Researcher: The target is transcription elongation factor GreAB from Burkholderiales, possibly just one domain of it: MSTDPSGERLLTELDHVRLNRLLGRHHQPDLDEVLAQTAVVASHEVTADTVTMNSRVEVSELASGRRQILTLCYPQDADPAQARISVLSPAGAALIGRRAGSLVTWQQPGGQVARVHLLRILFQPEASGDYLA

The starting design is a 63-residue minibinder: SEAEELRNPGSPEFLRDMFETLIRLAERRLRAEGVTDEAEIARLGLEEGERRFPDFLRELEEQ

Predicted complex (target, then binder):
Amino acid sequence: MSTDPSGERLLTELDHVRLNRLLGRHHQPDLDEVLAQTAVVASHEVTADTVTMNSRVEVSELASGRRQILTLCYPQDADPAQARISVLSPAGAALIGRRAGSLVTWQQPGGQVARVHLLRILFQPEASGDYLA
Amino acid sequence: SEAEELRNPGSPEFLRDMFETLIRLAERRLRAEGVTDEAEIARLGLEEGERRFPDFLRELEEQ
């Protein structure tokens, strides 16, 4: 049995309560599963290599090698033109709580599977919030 | 707005939801540890929520 698989996720207590409130008004089965299974820590205990809400991350598409920078956000703040993706999207639900270095996959509309390497966290509010006012 | 409600940690509603979330997380842990008595799970979950909630409030105040 795996004692700590690399695909395991981590959420802050604050993100967990906020996501749970969000799911009271929206239907996203993948995120429901994340909330049911994911380890939860205080915000000051989350590791800096974890994708949290409002984190900015760099990913590399496995098939093409194309790199892009994404910000994970709540739905009202989503803006595809600025690469701000909703946590309710398939990509957002797949990324939340993952660590840098992970391979992340999700099913796109139309049935195709997206695969990316989560290369690094460029900004995490918990690690950087005091400095980025 | 929905986003404002989600990110309003000072509201009574948010604080109640946080308290309930701490209880449910404790209950989940108790079930994972093999506890099966639902009355005991509820009692211990509430105790843990009560223990953790002041720490959460202190974190909010220290920001």

How does it sit?

Modeller: All structures and outcomes here are computed, not measured. The binder's second helix lays Phe14, Met18, Thr21 and Leu25 along the target helix that carries Leu14, Val17 and Arg21. Binder Asp17 pairs with target Arg21, and binder Arg28 hydrogen-bonds to the target backbone at Leu35, Ala36 and Thr38. The binder's first and third helices add salt bridges, from Arg7 to target Asp77 and from Arg52 to target Glu13.

Researcher: What do Glu13 to Asp and Ala32 to Arg, together in the binder, do to affinity?

Modeller: They raise predicted affinity greatly, and this mutant becomes the best design so far. Both sit in the second helix. Glu13 only grazes target Arg21, whereas Asp13 makes a backbone hydrogen bond with it. Ala32 has no lasting contact, but the long arginine reaches the backbone of target Gln37. Binder Met18 also gains contact with target Leu14. Neither change can be credited alone.

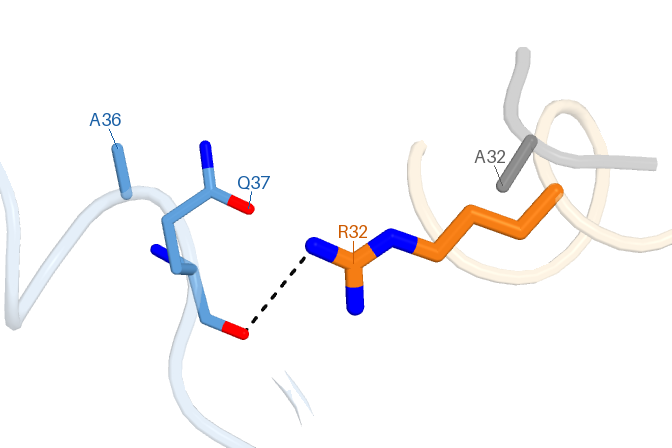
Ala32 to Arg beside target Ala36 and Gln37, with the old side chain gray, the new one orange and target residues blue. Dashes in these pictures mark polar contacts in a single prediction; the text goes by what most predictions agree on, which may be fewer bonds.

Researcher: Evaluate the effect of Thr21 to Tyr.

Modeller: Predicted affinity decreases sharply. Binder Thr21 rests against target Val17, and with tyrosine the binder cannot be placed reliably. The ring is probably too bulky for this spot between the helices.

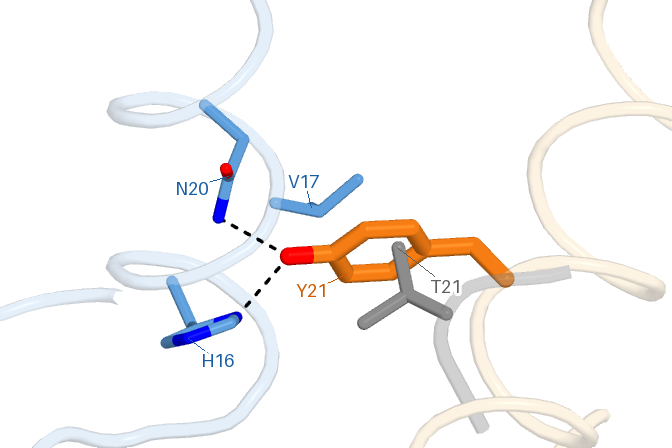
Thr21 to Tyr with target His16, Val17 and Asn20.

Researcher: Would Pro9 to Ile be preferred over the best design so far?

Modeller: No, neither is predicted to bind better, so Pro9 stays. From a binder loop, proline skims target Leu14, Arg18 and Leu132, while isoleucine settles against Leu132. The binder's first helix gains some contacts but loses backbone hydrogen bonds with target Arg18 and Arg21, perhaps an even trade.

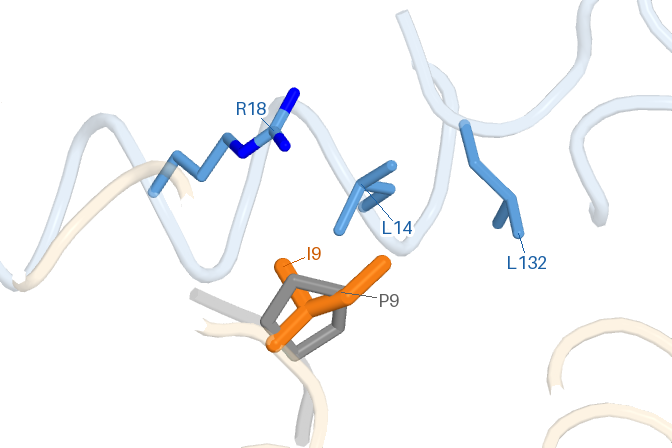
Pro9 to Ile with target Leu14, Arg18 and Leu132.

Researcher: Before I order Met18 to Gln with Arg52 to Met, does the pair hurt binding?

Modeller: Yes, predicted binding suffers badly. Binder Met18 lies against target Glu13, Leu14 and Val17, and binder Arg52 forms a salt bridge with that glutamate. The mutant has no dependable placement. Making a greasy contact polar or removing the charge pair could each be responsible.

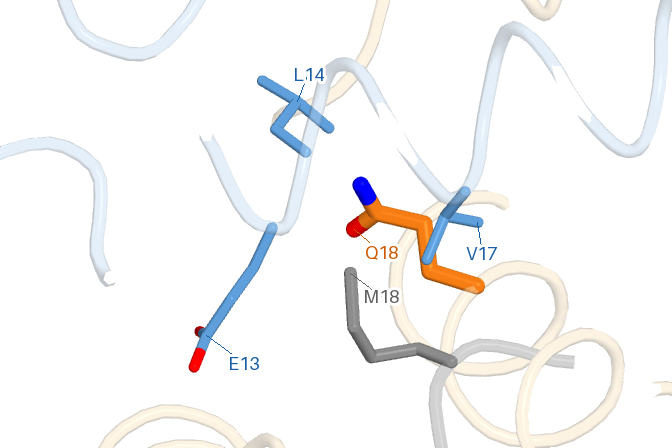
Met18 to Gln with target Glu13, Leu14 and Val17.

Researcher: Quick check on Glu33 to Ala: gain, loss or wash?

Modeller: A predicted loss. Neither side chain at this second-helix position keeps in touch with the target, so the contacts don't explain it.

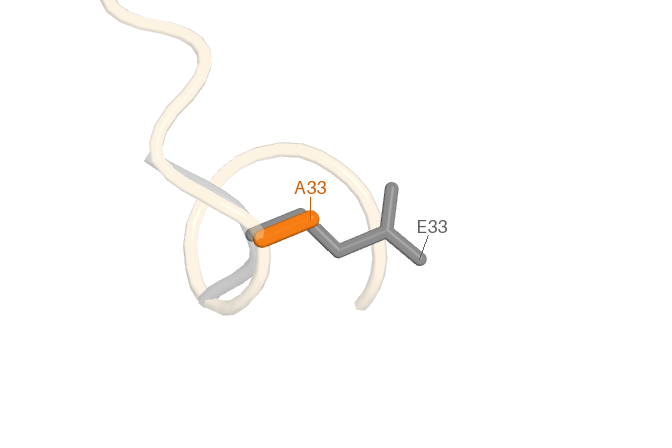
Glu33 to Ala, with no target residue near enough to draw.

Researcher: Is Glu4 to Thr likely to hurt the interaction?

Modeller: Yes, it is expected to hurt considerably. Binder Glu4 merely brushes target Gln76, yet the mutant yields no trustworthy complex. So slight a contact hardly explains that; possibly the branched threonine suits the first helix less well.

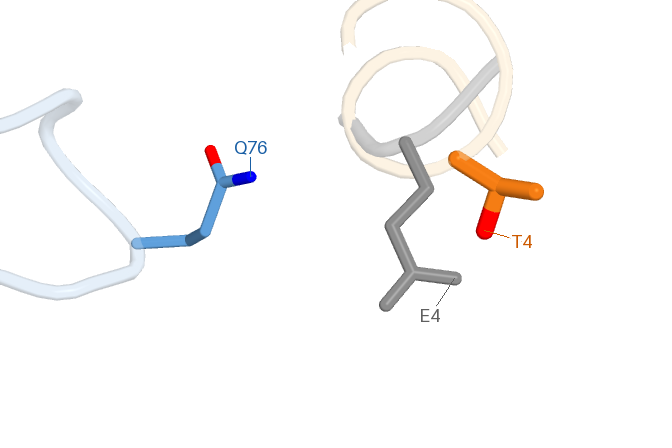
Glu4 to Thr with target Gln76.

Researcher: What does Thr21 to Asn do to affinity?

Modeller: It raises predicted affinity, and this is now the best design so far. Asparagine keeps threonine's contact with target Val17 and adds a hydrogen bond to target His16, which binder Leu25 now also touches. A compact amide seems to find a polar partner where tyrosine is too large.

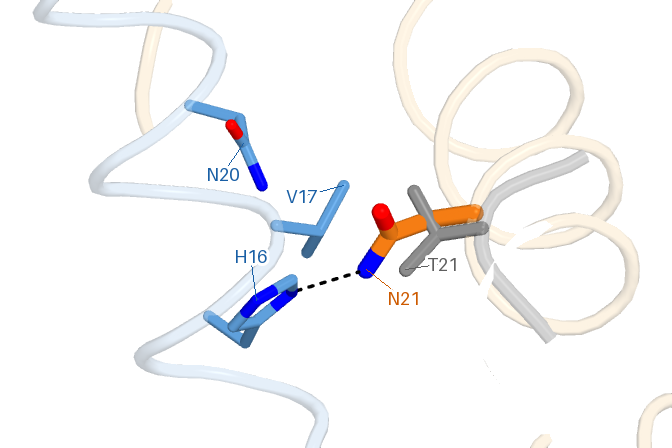
Thr21 to Asn with target His16, Val17 and Asn20.

Researcher: How do you evaluate Glu5 to Arg?

Modeller: Computed affinity decreases steeply. Both side chains only graze target Arg21 from the first helix, so direct contacts say little. A positive charge may be unwelcome near the target's Arg18, Arg21 and Arg25.

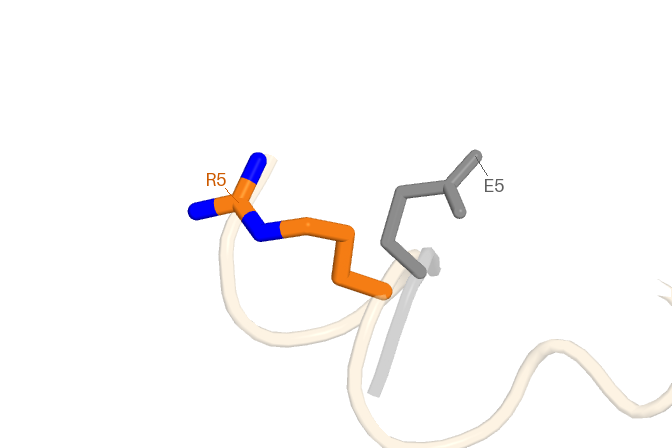
Glu5 to Arg, with no target residue within drawing range.

Researcher: Would a mutant with Glu59 to Asn and Leu60 to Tyr be preferred?

Modeller: No, the best design so far is predicted to bind much better. In the binder's third helix, Glu59 hydrogen-bonds to target His44, which the shorter asparagine scarcely reaches. Tyr60 meets target Leu132, as leucine does. The two effects cannot be separated here.

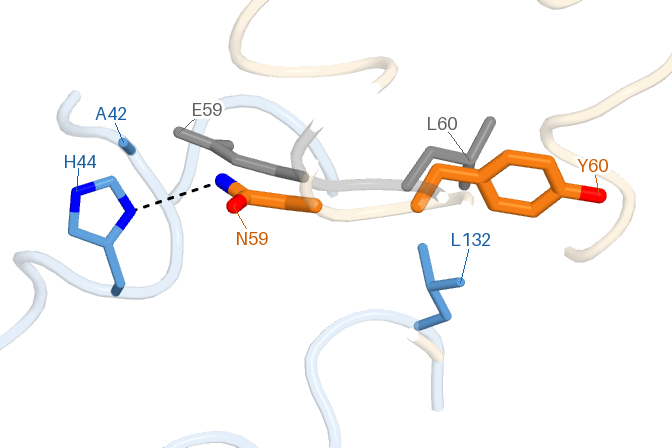
Glu59 to Asn and Leu60 to Tyr with target Ala42, His44 and Leu132.

Researcher: Before I order Leu6 to Trp with Leu60 to Tyr, do they hurt binding?

Modeller: Yes, modelled binding suffers. Binder Leu6 nestles against target Arg21, Leu22 and Arg25. Tryptophan keeps Leu22 and a backbone hydrogen bond with Arg21, but turns toward target Arg18, Tyr74 and Gln76. Binder Glu2 loses its salt bridge to target Arg25, and binder Ala3 leaves Gln76. The ring may displace the first helix, although Tyr60, still against target Leu132, could share the blame.

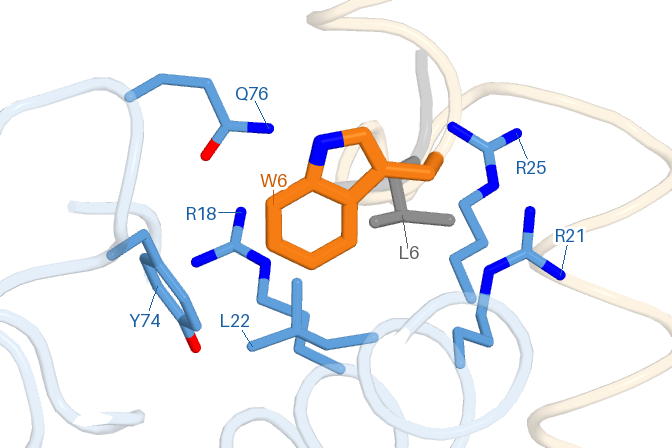
Leu6 to Trp with target Arg18, Arg21, Leu22, Arg25, Tyr74 and Gln76.

Researcher: Asp17 to Asn with Gln63 to His: gain, loss or wash?

Modeller: A large predicted loss. Binder Asp17's salt bridge to target Arg21 becomes a neutral hydrogen bond. At the binder's tip, Gln63 hydrogen-bonds to the backbone of target Gly129 and Tyr131 and touches Leu132; histidine only leans on Tyr131. Binder Glu2 also loses target Arg25. Either change could matter, and new contacts from binder Asn21 and Phe56 apparently don't compensate.

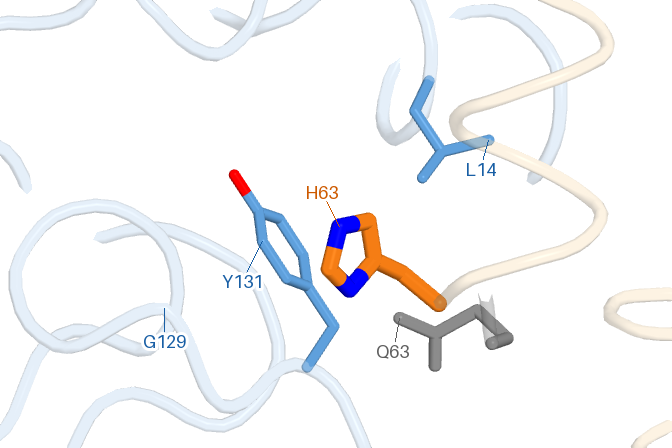
Gln63 to His with target Leu14, Gly129 and Tyr131, the old binder laid onto the new pose.

Researcher: Is Asp13 to Gln likely to hurt?

Modeller: Yes, the prediction is weaker binding. In this comparison both binder residues have only glancing contact with target Arg21. A short, negative side chain may suit that positive neighborhood, but the contacts don't establish it.

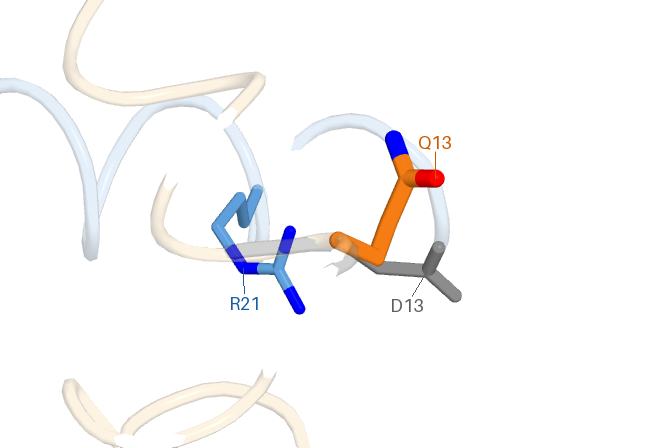
Asp13 to Gln with target Arg21.

Researcher: What does Phe14 to Asp do to affinity?

Modeller: It lowers predicted affinity drastically. Binder Phe14 covers target Leu14, Val17, Arg18 and Arg21. Aspartate keeps only Arg21, forming a salt bridge, and the binder shifts. A charge pair seems a poor replacement for a ring covering nonpolar surface.

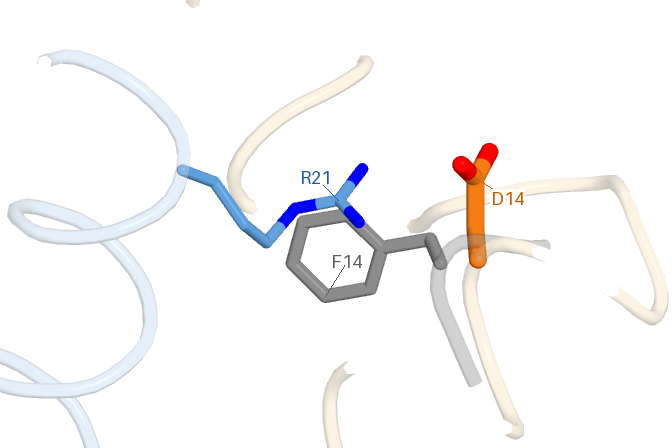
Phe14 to Asp with target Arg21, the old binder superimposed on the new pose.

Researcher: Evaluate Glu5 to Trp.

Modeller: Predicted affinity decreases. Where glutamate hardly meets target Arg21, tryptophan lies across target Val17, Arg18 and Arg21. Binder Leu6 gains contacts too, but binder Glu2 and Ala3 lose target Arg25 and Gln76, respectively. Bulk may unseat the helix's start, and like arginine here, tryptophan removes a possibly useful negative charge.

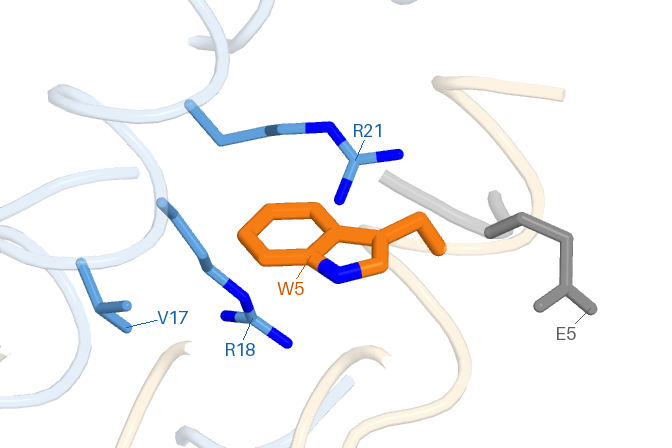
Glu5 to Trp with target Val17, Arg18 and Arg21.

Researcher: Would Arg7 to Lys with Asp17 to Asn be preferred?

Modeller: No, the best design so far is expected to bind far better. Lysine preserves binder Arg7's contacts with target Arg18, Tyr74 and Asp77, and adds Ala133. Asn17 again trades the salt bridge with target Arg21 for a hydrogen bond, while binder Met18 loses target Leu14. Both mutants containing Asn17 fare badly, which casts suspicion on the missing charge without isolating it.

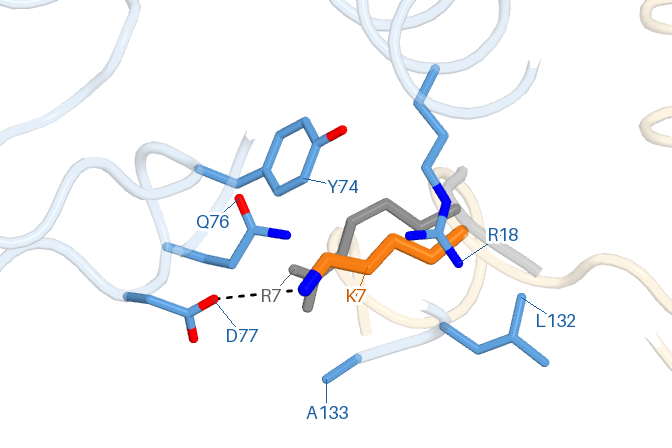
Arg7 to Lys with target Arg18, Tyr74, Gln76, Asp77, Leu132 and Ala133.

Researcher: Before Leu6 to Glu goes on the order sheet, does it hurt binding?

Modeller: Yes, predicted binding suffers severely, with no reliable arrangement for the complex. Although target arginines flank binder Leu6, it probably fits against their hydrocarbon stems and target Leu22, a role ill suited to a carboxylate.

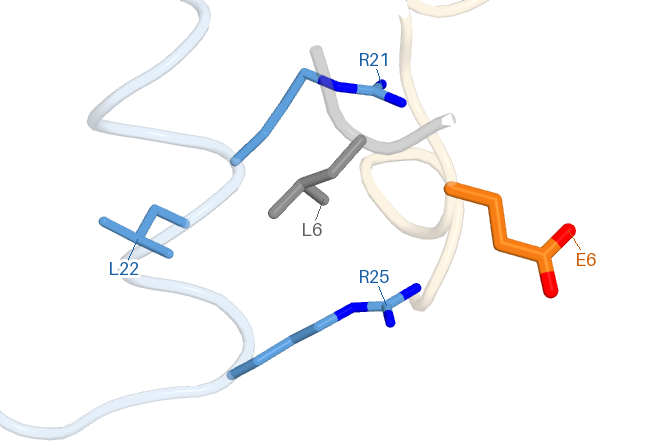
Leu6 to Glu with target Arg21, Leu22 and Arg25, the mutant laid onto the earlier design's pose.

Researcher: Glu59 to Met: gain, loss or wash?

Modeller: A predicted gain, making this the best design so far. The binder gives up its hydrogen bond to target His44, and methionine lies against target Tyr131 instead. A flexible nonpolar chain plausibly suits that ring. Losing the His44 bond therefore seems insufficient to explain the earlier mutant with Asn59 and Tyr60.

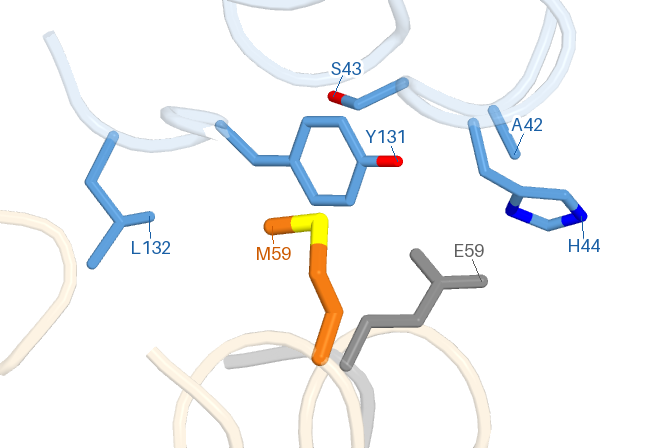
Glu59 to Met with target Ala42, Ser43, His44, Tyr131 and Leu132.

Researcher: Is Ala3 to His likely to hurt the interaction?

Modeller: No, predicted binding stays about the same, so Ala3 remains. Histidine keeps alanine's contact with target Gln76 and adds a hydrogen bond, but binder Leu6 loses target Leu22. The effects may cancel.

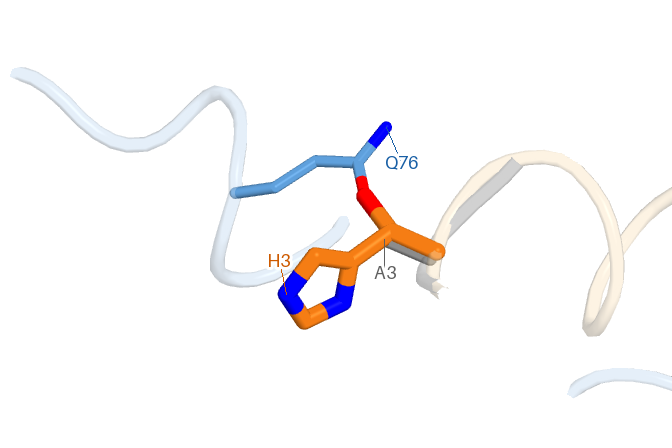
Ala3 to His with target Gln76.

Researcher: Which design is best overall, and what does this target want?

Modeller: The best carries Glu13 to Asp, Thr21 to Asn, Ala32 to Arg and Glu59 to Met. It has a confidently modelled interface and is predicted to bind far better than the start: SEAEELRNPGSPDFLRDMFENLIRLAERRLRREGVTDEAEIARLGLEEGERRFPDFLRMLEEQ

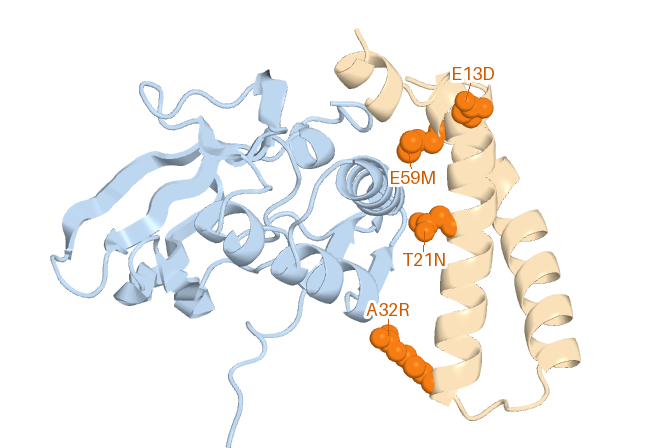
The final complex, with the target pale blue, the binder pale orange and side chains differing from the start as orange spheres.

The predictions favor a nonpolar center, with binder Phe14 and Met18 over target Leu14 and Val17, and binder Leu6 against target Leu22. They also favor a compact amide at binder position 21 for target His16, and methionine at binder position 59 for target Tyr131.

Around that center, the favored design sets binder Glu2, Asp13 and Asp17 near target Arg25 and Arg21, and binder Arg7 and Arg52 opposite target Asp77 and Glu13. Binder Arg28, Arg32 and Gln63 hold exposed target backbone. Support for many of these, Met18 included, comes only from contacts or paired changes.

The predictions argue against acids at binder positions 6 and 14, a large ring at 21, and arginine or tryptophan at 5. They also favor keeping binder Glu4 and Glu33, despite their having little or no contact with the target.